Side-chain changes in a minibinder for DinB

The target is damage-inducible protein DinB.

Target sequence: MKDYMLKQFDYHAWANTRLFNRLKELPNYETIFNEQIQSVFPSIKDTFVHIYITDQVWLHILHGKSMSEVIQDREKLRKQIETKSLHELEKMFENMANQYKEFLSRIQDVNTVFVIENPYAGALDTSILELVQHVVNHGTYHRGNITAMIRQLGYSSTMMDFVLYLHMVQEEKELK

Starting binder sequence: SLSGREALREYIRQLVAALRAGEPPNVPVAIKKNMMEDLKDVRDPGVLRKIEQVKMILIAEFMTEISPAEAADQLEALLQ

Predicted structure:
Amino acid sequence: MKDYMLKQFDYHAWANTRLFNRLKELPNYETIFNEQIQSVFPSIKDTFVHIYITDQVWLHILHGKSMSEVIQDREKLRKQIETKSLHELEKMFENMANQYKEFLSRIQDVNTVFVIENPYAGALDTSILELVQHVVNHGTYHRGNITAMIRQLGYSSTMMDFVLYLHMVQEEKELK
Amino acid sequence: SLSGREALREYIRQLVAALRAGEPPNVPVAIKKNMMEDLKDVRDPGVLRKIEQVKMILIAEFMTEISPAEAADQLEALLQ
């Protein structure tokens, strides 16, 4: 189960990187990154910022912070990020992915149960395994929105399916 | 009941005002908590359905899937 959890998170990081790489191929990509579009979030940048903030929230909760502690900091973090370029945000995602991988690699039992308090939804008994699944699913959902935004702007996106990730990892192993 | 329906509408107005004012998260949480206590004995299916809609909108805002302004707009639409 630990190896599968690590693989799922590695996919999440890989998919983010693929999408950043696709955006950098586009003409005037910083303008495109910030373009206002009537969608779930108003721009590609805003969608990535949401993914980043959400990933940061769950990393803090995995480290033992309470939901009330992490919610207090969200607006401060959003204001710090909203001025970042595409390249700066990409580096922030890479740094966060490294923090996740470092933390998750030290986990002895991925089924350890802990409680998350949500003031509206109530208490949730969950595990590290389930939280990582949520992080990956949430990222995949919003990357789908980003793909749609790229198409609305007149460009093709990139394939980010989990099966493509599996093919590429296997090819890397076979070349070694 | 009529009184339950009117109380729910007043709580929705309080939530809208708090979200549009940018109040700290503990404010809409407290308003929702008071709403649930005051309406705990309500059995009207229409009122119960609206209570659930309010809860879902607040969860989405708490999880930052919608903005406070969007949450306020959706809550206000329930008053129509």
């Amino acid at each position: 189960m630990k190896d599968y959890m690590l693989k799922q998170f590695d996919y999440h990081a890989w998919a983010n990187t693929r999408l950043f790489n696709r955006l950098k191929e586009l003409p005037n990509y910083e303008t495109i990154f910030n373009e206002q579009i009537q969608s779930v979030f108003p721009s590609i940048k805003d969608t990535f910022v949401h993914i980043y903030i959400t990933d940061q929230v769950w990393l803090h909760i995995l480290h033992g912070k309470s939901m009330s502690e992490v919610i207090q900091d969200r607006e401060k973090l959003r204001k710090q990020i909203e001025t970042k370029s595409l390249h700066e945000l990409e580096k922030m995602f890479e740094n966060m992915a490294n923090q996740y991988k470092e933390f998750l690699s030290r986990i002895q039992d991925v089924n350890t149960v802990f409680v998350i308090e949500n003031p509206y939804a109530g208490a949730l008994d969950t595990s590290i395994l389930e939280l990582v699944q949520h992080v990956v699913n949430h990222g995949t959902y919003h990357r789908g929105n980003i793909t749609a935004m790229i198409r609305q702007l007149g460009y093709s996106s990139t394939m980010m399916d989990f099966v493509l990730y599996l093919h590429m990892v296997q090819e890397e192993k076979e070349l070694k | 009941s009529l009184s339950g329906r009117e109380a729910l509408r007043e709580y929705i107005r309080q939530l809208v005002a708090a979200l549009r004012a940018g109040e700290p998260p503990n404010v809409p949480v407290a308003i929702k908590k008071n709403m649930m206590e005051d309406l705990k004995d309500v059995r009207d299916p229409g009122v119960l359905r609206k209570i659930e809609q309010v809860k879902m909108i607040l969860i989405a805002e708490f999880m930052t899937e919608i903005s406070p302004a969007e949450a306020a707009d959706q809550l206000e639409a329930l008053l129509q």

All structures and binding changes here are computed rather than measured, reflecting how a prediction model rates each mutant's interface.

1. With the starting binder as the baseline, which way does binding move on changing Val29 to Pro and Phe62 to Tyr? Both original residues touch the target's Pro119 and Tyr120, and Phe62 also reaches its Met67, Ile71 and Asn118. Predicted binding drops sharply. The model cannot place this mutant reliably, so there are no contacts to interpret. Proline may disturb the binder's second helix, but the two changes are not separated here.

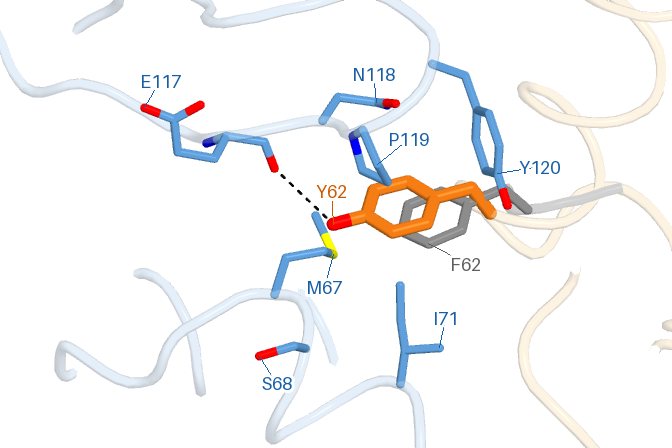
Binder Phe62 to Tyr, with the old side chain gray, the new one orange, and target residues including Met67, Ile71 and Tyr120 blue. Only one of the repeated predictions is pictured each time, with dashes for its possible hydrogen bonds; the text goes by what most predictions agree on, which may be fewer bonds.

2. Is the binder likely to gain or lose affinity with Ile59 to Leu and Thr64 to Phe? Ile59 rests against target Tyr120 and Ala121, while Thr64, in a loop, hydrogen-bonds to target His50 and touches Arg74. Likely neither: predicted affinity holds, and the baseline stays. Leucine keeps the same partners. Phenylalanine trades a side-chain hydrogen bond for packing against target His50 and Ile53, perhaps an even exchange.

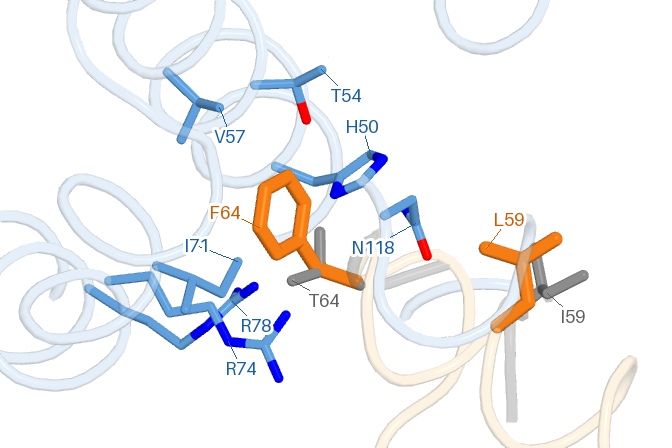
Binder Thr64 to Phe and Ile59 to Leu, with target His50, Arg74 and Asn118.

3. What happens with Ile59 to Tyr and Phe62 to Tyr? Both sit in the binder's third helix and touch the target loop around Tyr120. Predicted binding improves, and this mutant becomes the baseline. Tyr59 meets target Asn118 and Ala121, while Tyr62 keeps the old ring's packing partners. Binder Lys32 gains a hydrogen bond to the backbone of target Pro119, and binder Met63 reaches target Met67. The tyrosines may suit this partly polar surface, though neither can be credited alone.

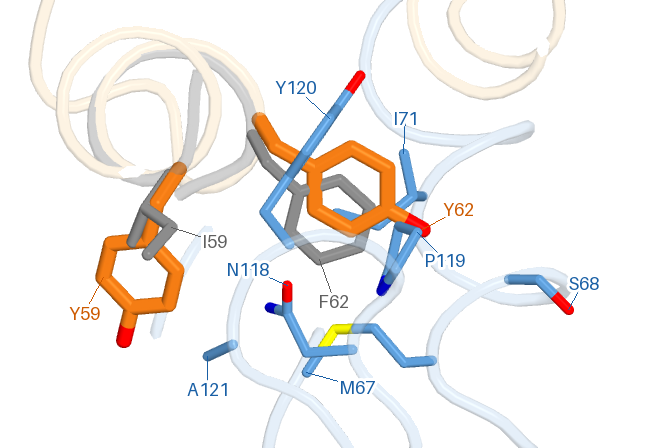
Binder Phe62 to Tyr and Ile59 to Tyr, with target Met67, Asn118, Tyr120 and Ala121.

4. How does the binder fare with Leu58 to Ala and Met63 to Tyr? In the third helix, Leu58 leans on target Tyr120 and Met63 on target Met67. It fares worse than the baseline in the prediction. Ala58 still touches Tyr120, and Tyr63 adds contact with target Trp58 and a hydrogen bond to target Asn118. Alanine may bury too little surface, or the rigid ring may fit less comfortably than flexible methionine.

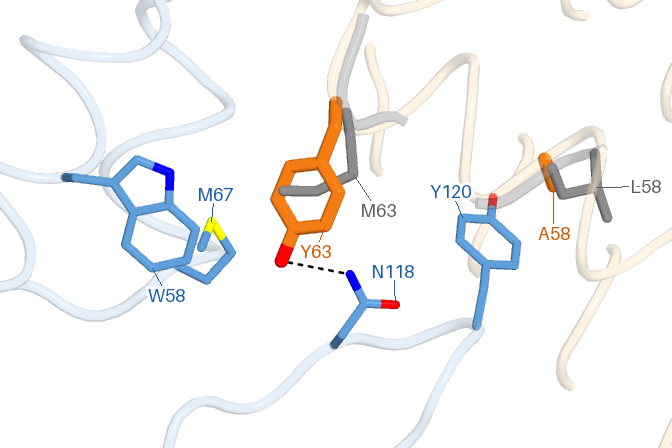
Binder Met63 to Tyr and Leu58 to Ala, with target Trp58, Met67, Asn118 and Tyr120.

5. In which direction do Pro28 to Met and Thr64 to Gly take binding? Pro28, in the second helix, only grazes target Tyr120, while Thr64 contacts target His50 and Arg74. Predicted binding moves upward, and both changes join the baseline. Met28 stays peripheral, and Gly64 keeps just the backbone hydrogen bond to His50. Binder Pro25 and Asn26 now engage target Gln72, although binder Glu61 loses its salt bridge to target Arg74. Removing a proline and adding a glycine may let the backbone settle more favorably.

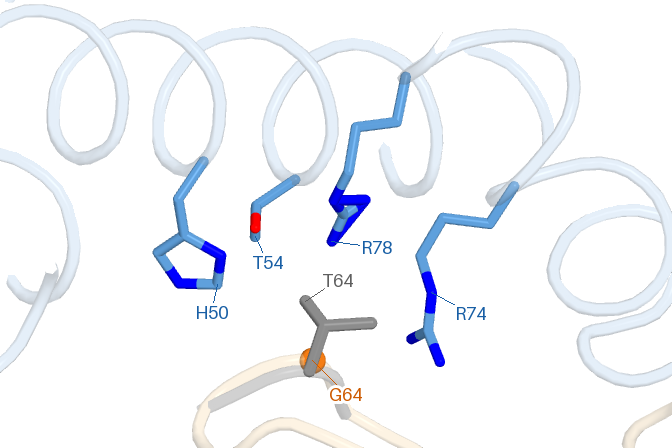
Binder Thr64 to Gly, with target His50, Thr54, Arg74 and Arg78.

6. Is affinity likely to rise or fall with Pro24 to Ser and Met63 to Ala? Pro24, in a binder loop, hardly reaches target Gln72, and Met63 lies against target Met67. A large loss of affinity is predicted. No dependable bound arrangement emerges, so the cause is uncertain. Losing methionine's hydrophobic bulk or proline's hold on the loop could each contribute.

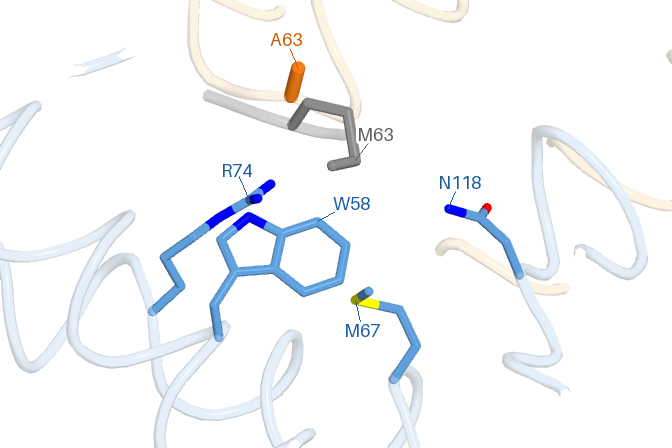
Binder Met63 to Ala, with target Trp58, Met67, Arg74 and Asn118.

7. What happens if the only change is Tyr62 to Leu? The binder's ring spans Met67 and Ile71 on a target helix and Asn118, Pro119 and Tyr120 on a target loop. Predicted binding gets weaker. Leucine no longer reaches Met67 or Asn118, and the binder's contacts with target Gln72 also go. A broad aromatic side chain seems better suited to bridging these two surfaces.

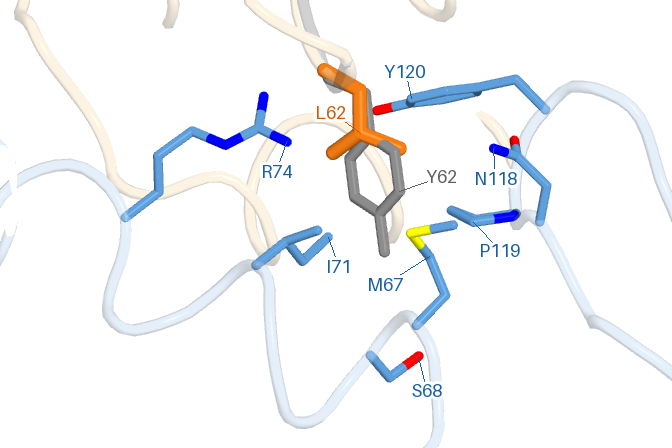
Binder Tyr62 to Leu, with target Met67, Ile71, Asn118 and Tyr120.

8. How does a mutant with Pro25 to Asn and Leu58 to Gly compare with the baseline? Pro25, in the second helix, touches target Ile71 and Gln72, and Leu58 touches target Tyr120. It is predicted to fare worse. Asn25 keeps only Ile71, Gly58 scarcely meets Tyr120, and binder Val29 loses its backbone hydrogen bond to that tyrosine. Reduced packing is a plausible cause, and glycine may also loosen the third helix.

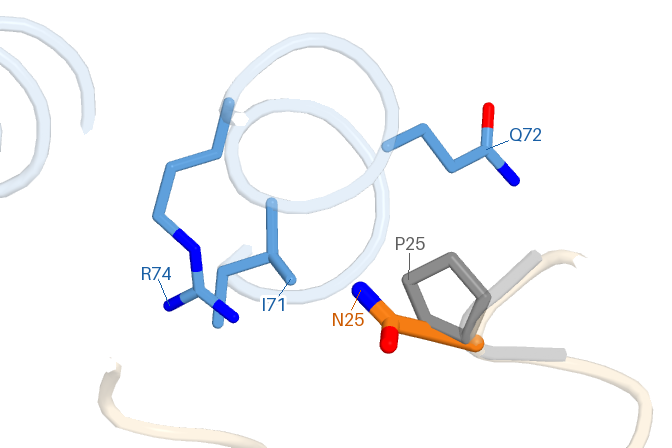
Binder Pro25 to Asn, with target Ile71, Gln72 and Arg74.

9. Which way does binding go with Val29 to Tyr and Tyr59 to Trp? Val29 sits against target Pro119 and Tyr120, and in the current baseline Tyr59 covers target Asn118, Tyr120 and Ala121. Predicted binding deteriorates greatly. The model finds no convincing placement for the binder. Enlarging two side chains that face the same target loop may crowd it, but there are no contacts to confirm this.

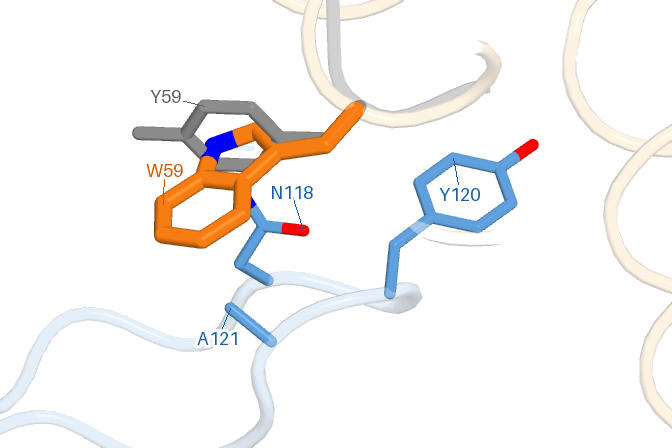
Binder Tyr59 to Trp, with target Asn118, Tyr120 and Ala121.

10. Should the binder gain or lose affinity with Lys55 to Glu and Tyr62 to Phe? Lys55, in the third helix, just brushes target Tyr120, while Tyr62 bridges the target's helix and loop. It is expected to lose affinity. Both new residues keep the old contacts, yet binder Pro25 and Asn26 let go of target Gln72. The contacts do not show whether the reversed charge or the missing hydroxyl is responsible.

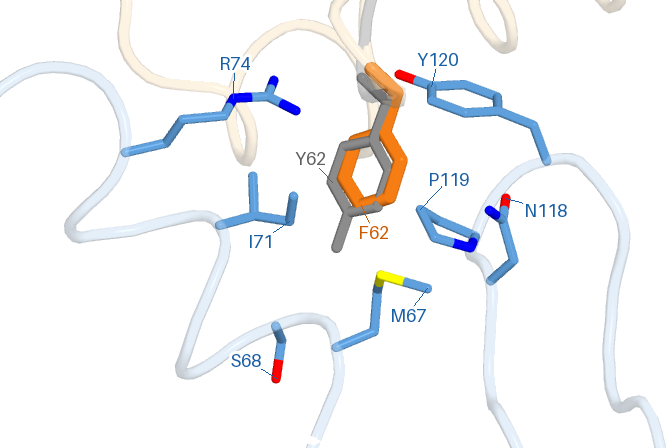
Binder Tyr62 to Phe, with target Met67, Ile71, Asn118 and Tyr120.

11. What becomes of binding with Val29 to Ile and Tyr59 to Ala? Both original side chains press against the target loop carrying Tyr120. Predicted binding gets much weaker. Ile29 retains valine's contacts, but Ala59 is almost out of reach of the loop, and binder Pro25 and Asn26 lose their hold on the target helix. Removing the ring looks the likelier cause, although the bulkier isoleucine could also shift the binder.

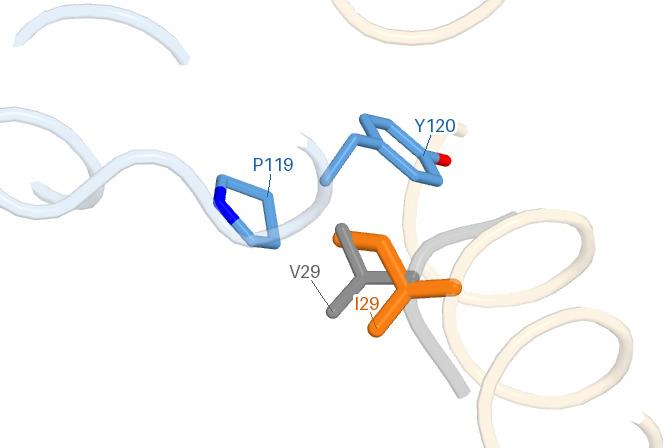
Binder Val29 to Ile, with target Pro119 and Tyr120.

12. How does Val29 to Tyr fare on its own? Valine nestles against target Pro119 and Tyr120, with a backbone hydrogen bond to the latter. The mutant fares worse in the model. Tyr29 keeps that bond and the Pro119 contact but stops packing against Tyr120, while binder Pro25 and Asn26 disengage from the target helix. The ring is probably too large to let the second helix lie close.

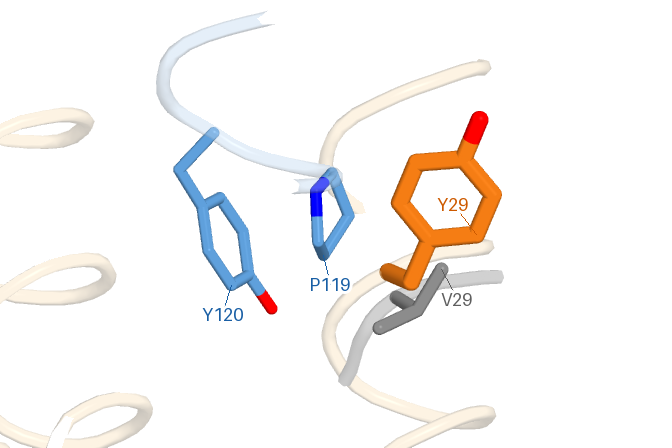
Binder Val29 to Tyr, with target Pro119 and Tyr120.

13. Does binding move up or down with Val29 to Pro and Tyr62 to Leu? Val29 hydrogen-bonds through its backbone to target Tyr120, and Tyr62 stretches from that loop to target Met67. The predicted direction is downward. Pro29 preserves the packing but loses the hydrogen bond, consistent with proline having no backbone NH. Leu62 again misses target Met67 and Asn118. Since leucine alone is already unfavorable, proline's share is unclear.

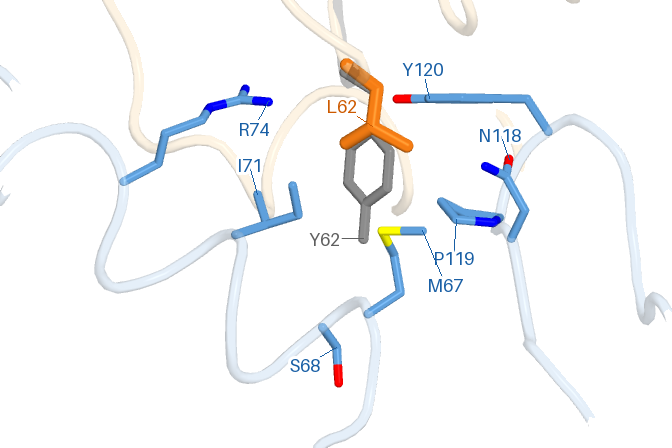
Binder Tyr62 to Leu, with target Met67, Ile71, Pro119 and Tyr120.

14. Is Lys32 to Tyr likely to raise or lower affinity? From the second helix, Lys32 touches target Tyr120 and hydrogen-bonds to the backbone of target Pro119. A gain in affinity is predicted, and the change enters the baseline. Tyr32 gives up the hydrogen bond but still lies against Tyr120, which binder Lys55 now contacts too. An aromatic neighbor may enclose the target's ring better than a flexible, charged lysine does.

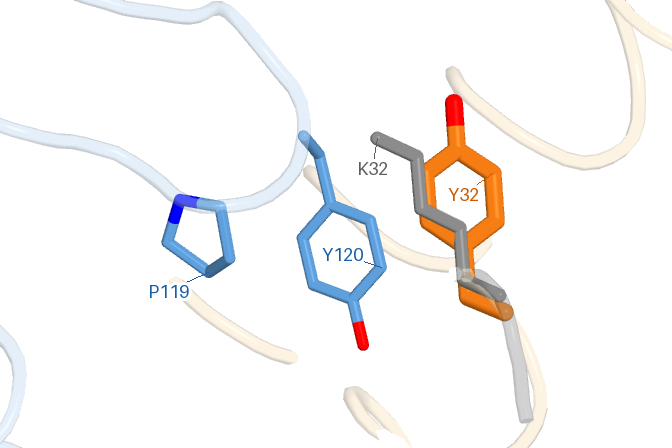
Binder Lys32 to Tyr, with target Pro119 and Tyr120.

15. What happens with Asn26 to Gln and Lys55 to Trp? Asn26, in the second helix, holds target Gln72 through backbone and side-chain hydrogen bonds, and Lys55 lies along target Tyr120. Modelled binding weakens. Trp55 extends its contact to target Ala121, but Gln26 only skims Gln72, and binder Pro25 loses that partner. The added packing apparently fails to make up for these losses.

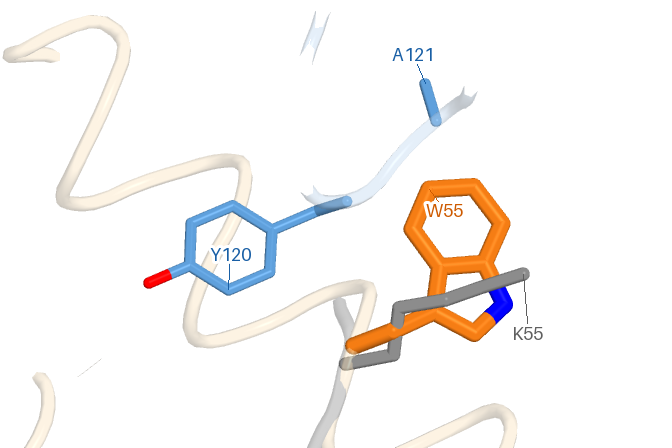
Binder Lys55 to Trp, with target Tyr120 and Ala121.

16. How does the binder fare with Asn26 to Val and Lys55 to Arg? As before, Asn26 bonds to target Gln72 and Lys55 touches target Tyr120. It is predicted to fare about equally, so the baseline stays. Val26 makes no lasting target contact, while Arg55 keeps the packing and adds a hydrogen bond to the backbone of Tyr120. That bond may offset the loss at Gln72.

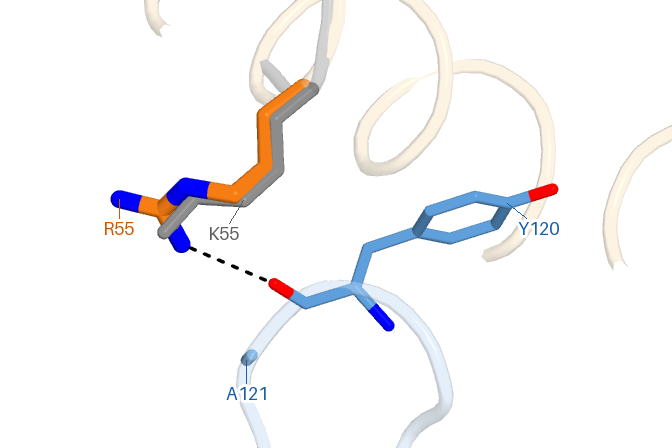
Binder Lys55 to Arg, with target Tyr120 and Ala121.

The best design overall is mutant 14, which is predicted to bind far better than the starting binder. It carries Pro28 to Met, Lys32 to Tyr, Ile59 to Tyr, Phe62 to Tyr and Thr64 to Gly.

Final binder sequence: SLSGREALREYIRQLVAALRAGEPPNVMVAIYKNMMEDLKDVRDPGVLRKIEQVKMILYAEYMGEISPAEAADQLEALLQ

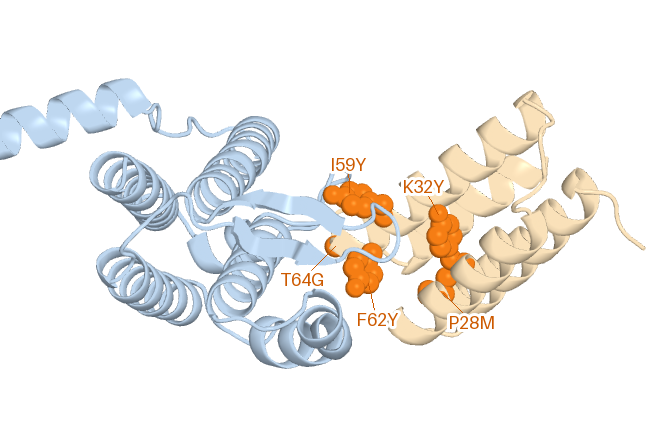
The whole final complex, with the target pale blue, the binder pale orange and the side chains that differ from the start as orange spheres.

The predictions favor a binder that surrounds DinB's Tyr120 and its loop, using binder positions 29, 32, 55, 58, 59 and 62. They favor compact valine at 29, leucine at 58 and tyrosines at 32, 59 and 62, with the ring at 62 reaching across to target Met67 and Ile71. Single changes support the choices at 29, 32 and 62. The others rest on paired changes, as does the apparent preference for a long, positive side chain at 55.

Around this core, the favored binder sets Pro25 and Asn26 against target Gln72, and Met63 against target Met67. Its Glu61 pairs with target Arg74, and its Glu65 hydrogen-bonds to target His50, His138 and His142, though neither glutamate is varied here. Methionine at 28 and glycine at 64 are favored together.

The predictions argue against tyrosine or proline at binder position 29, leucine at 62, and combinations that cut 58, 59 or 63 down to a very small side chain. Extra contacts from a bulky residue do not ensure better predicted binding, so the safer course is to keep both the target's Tyr120 loop and its Ile71 helix covered.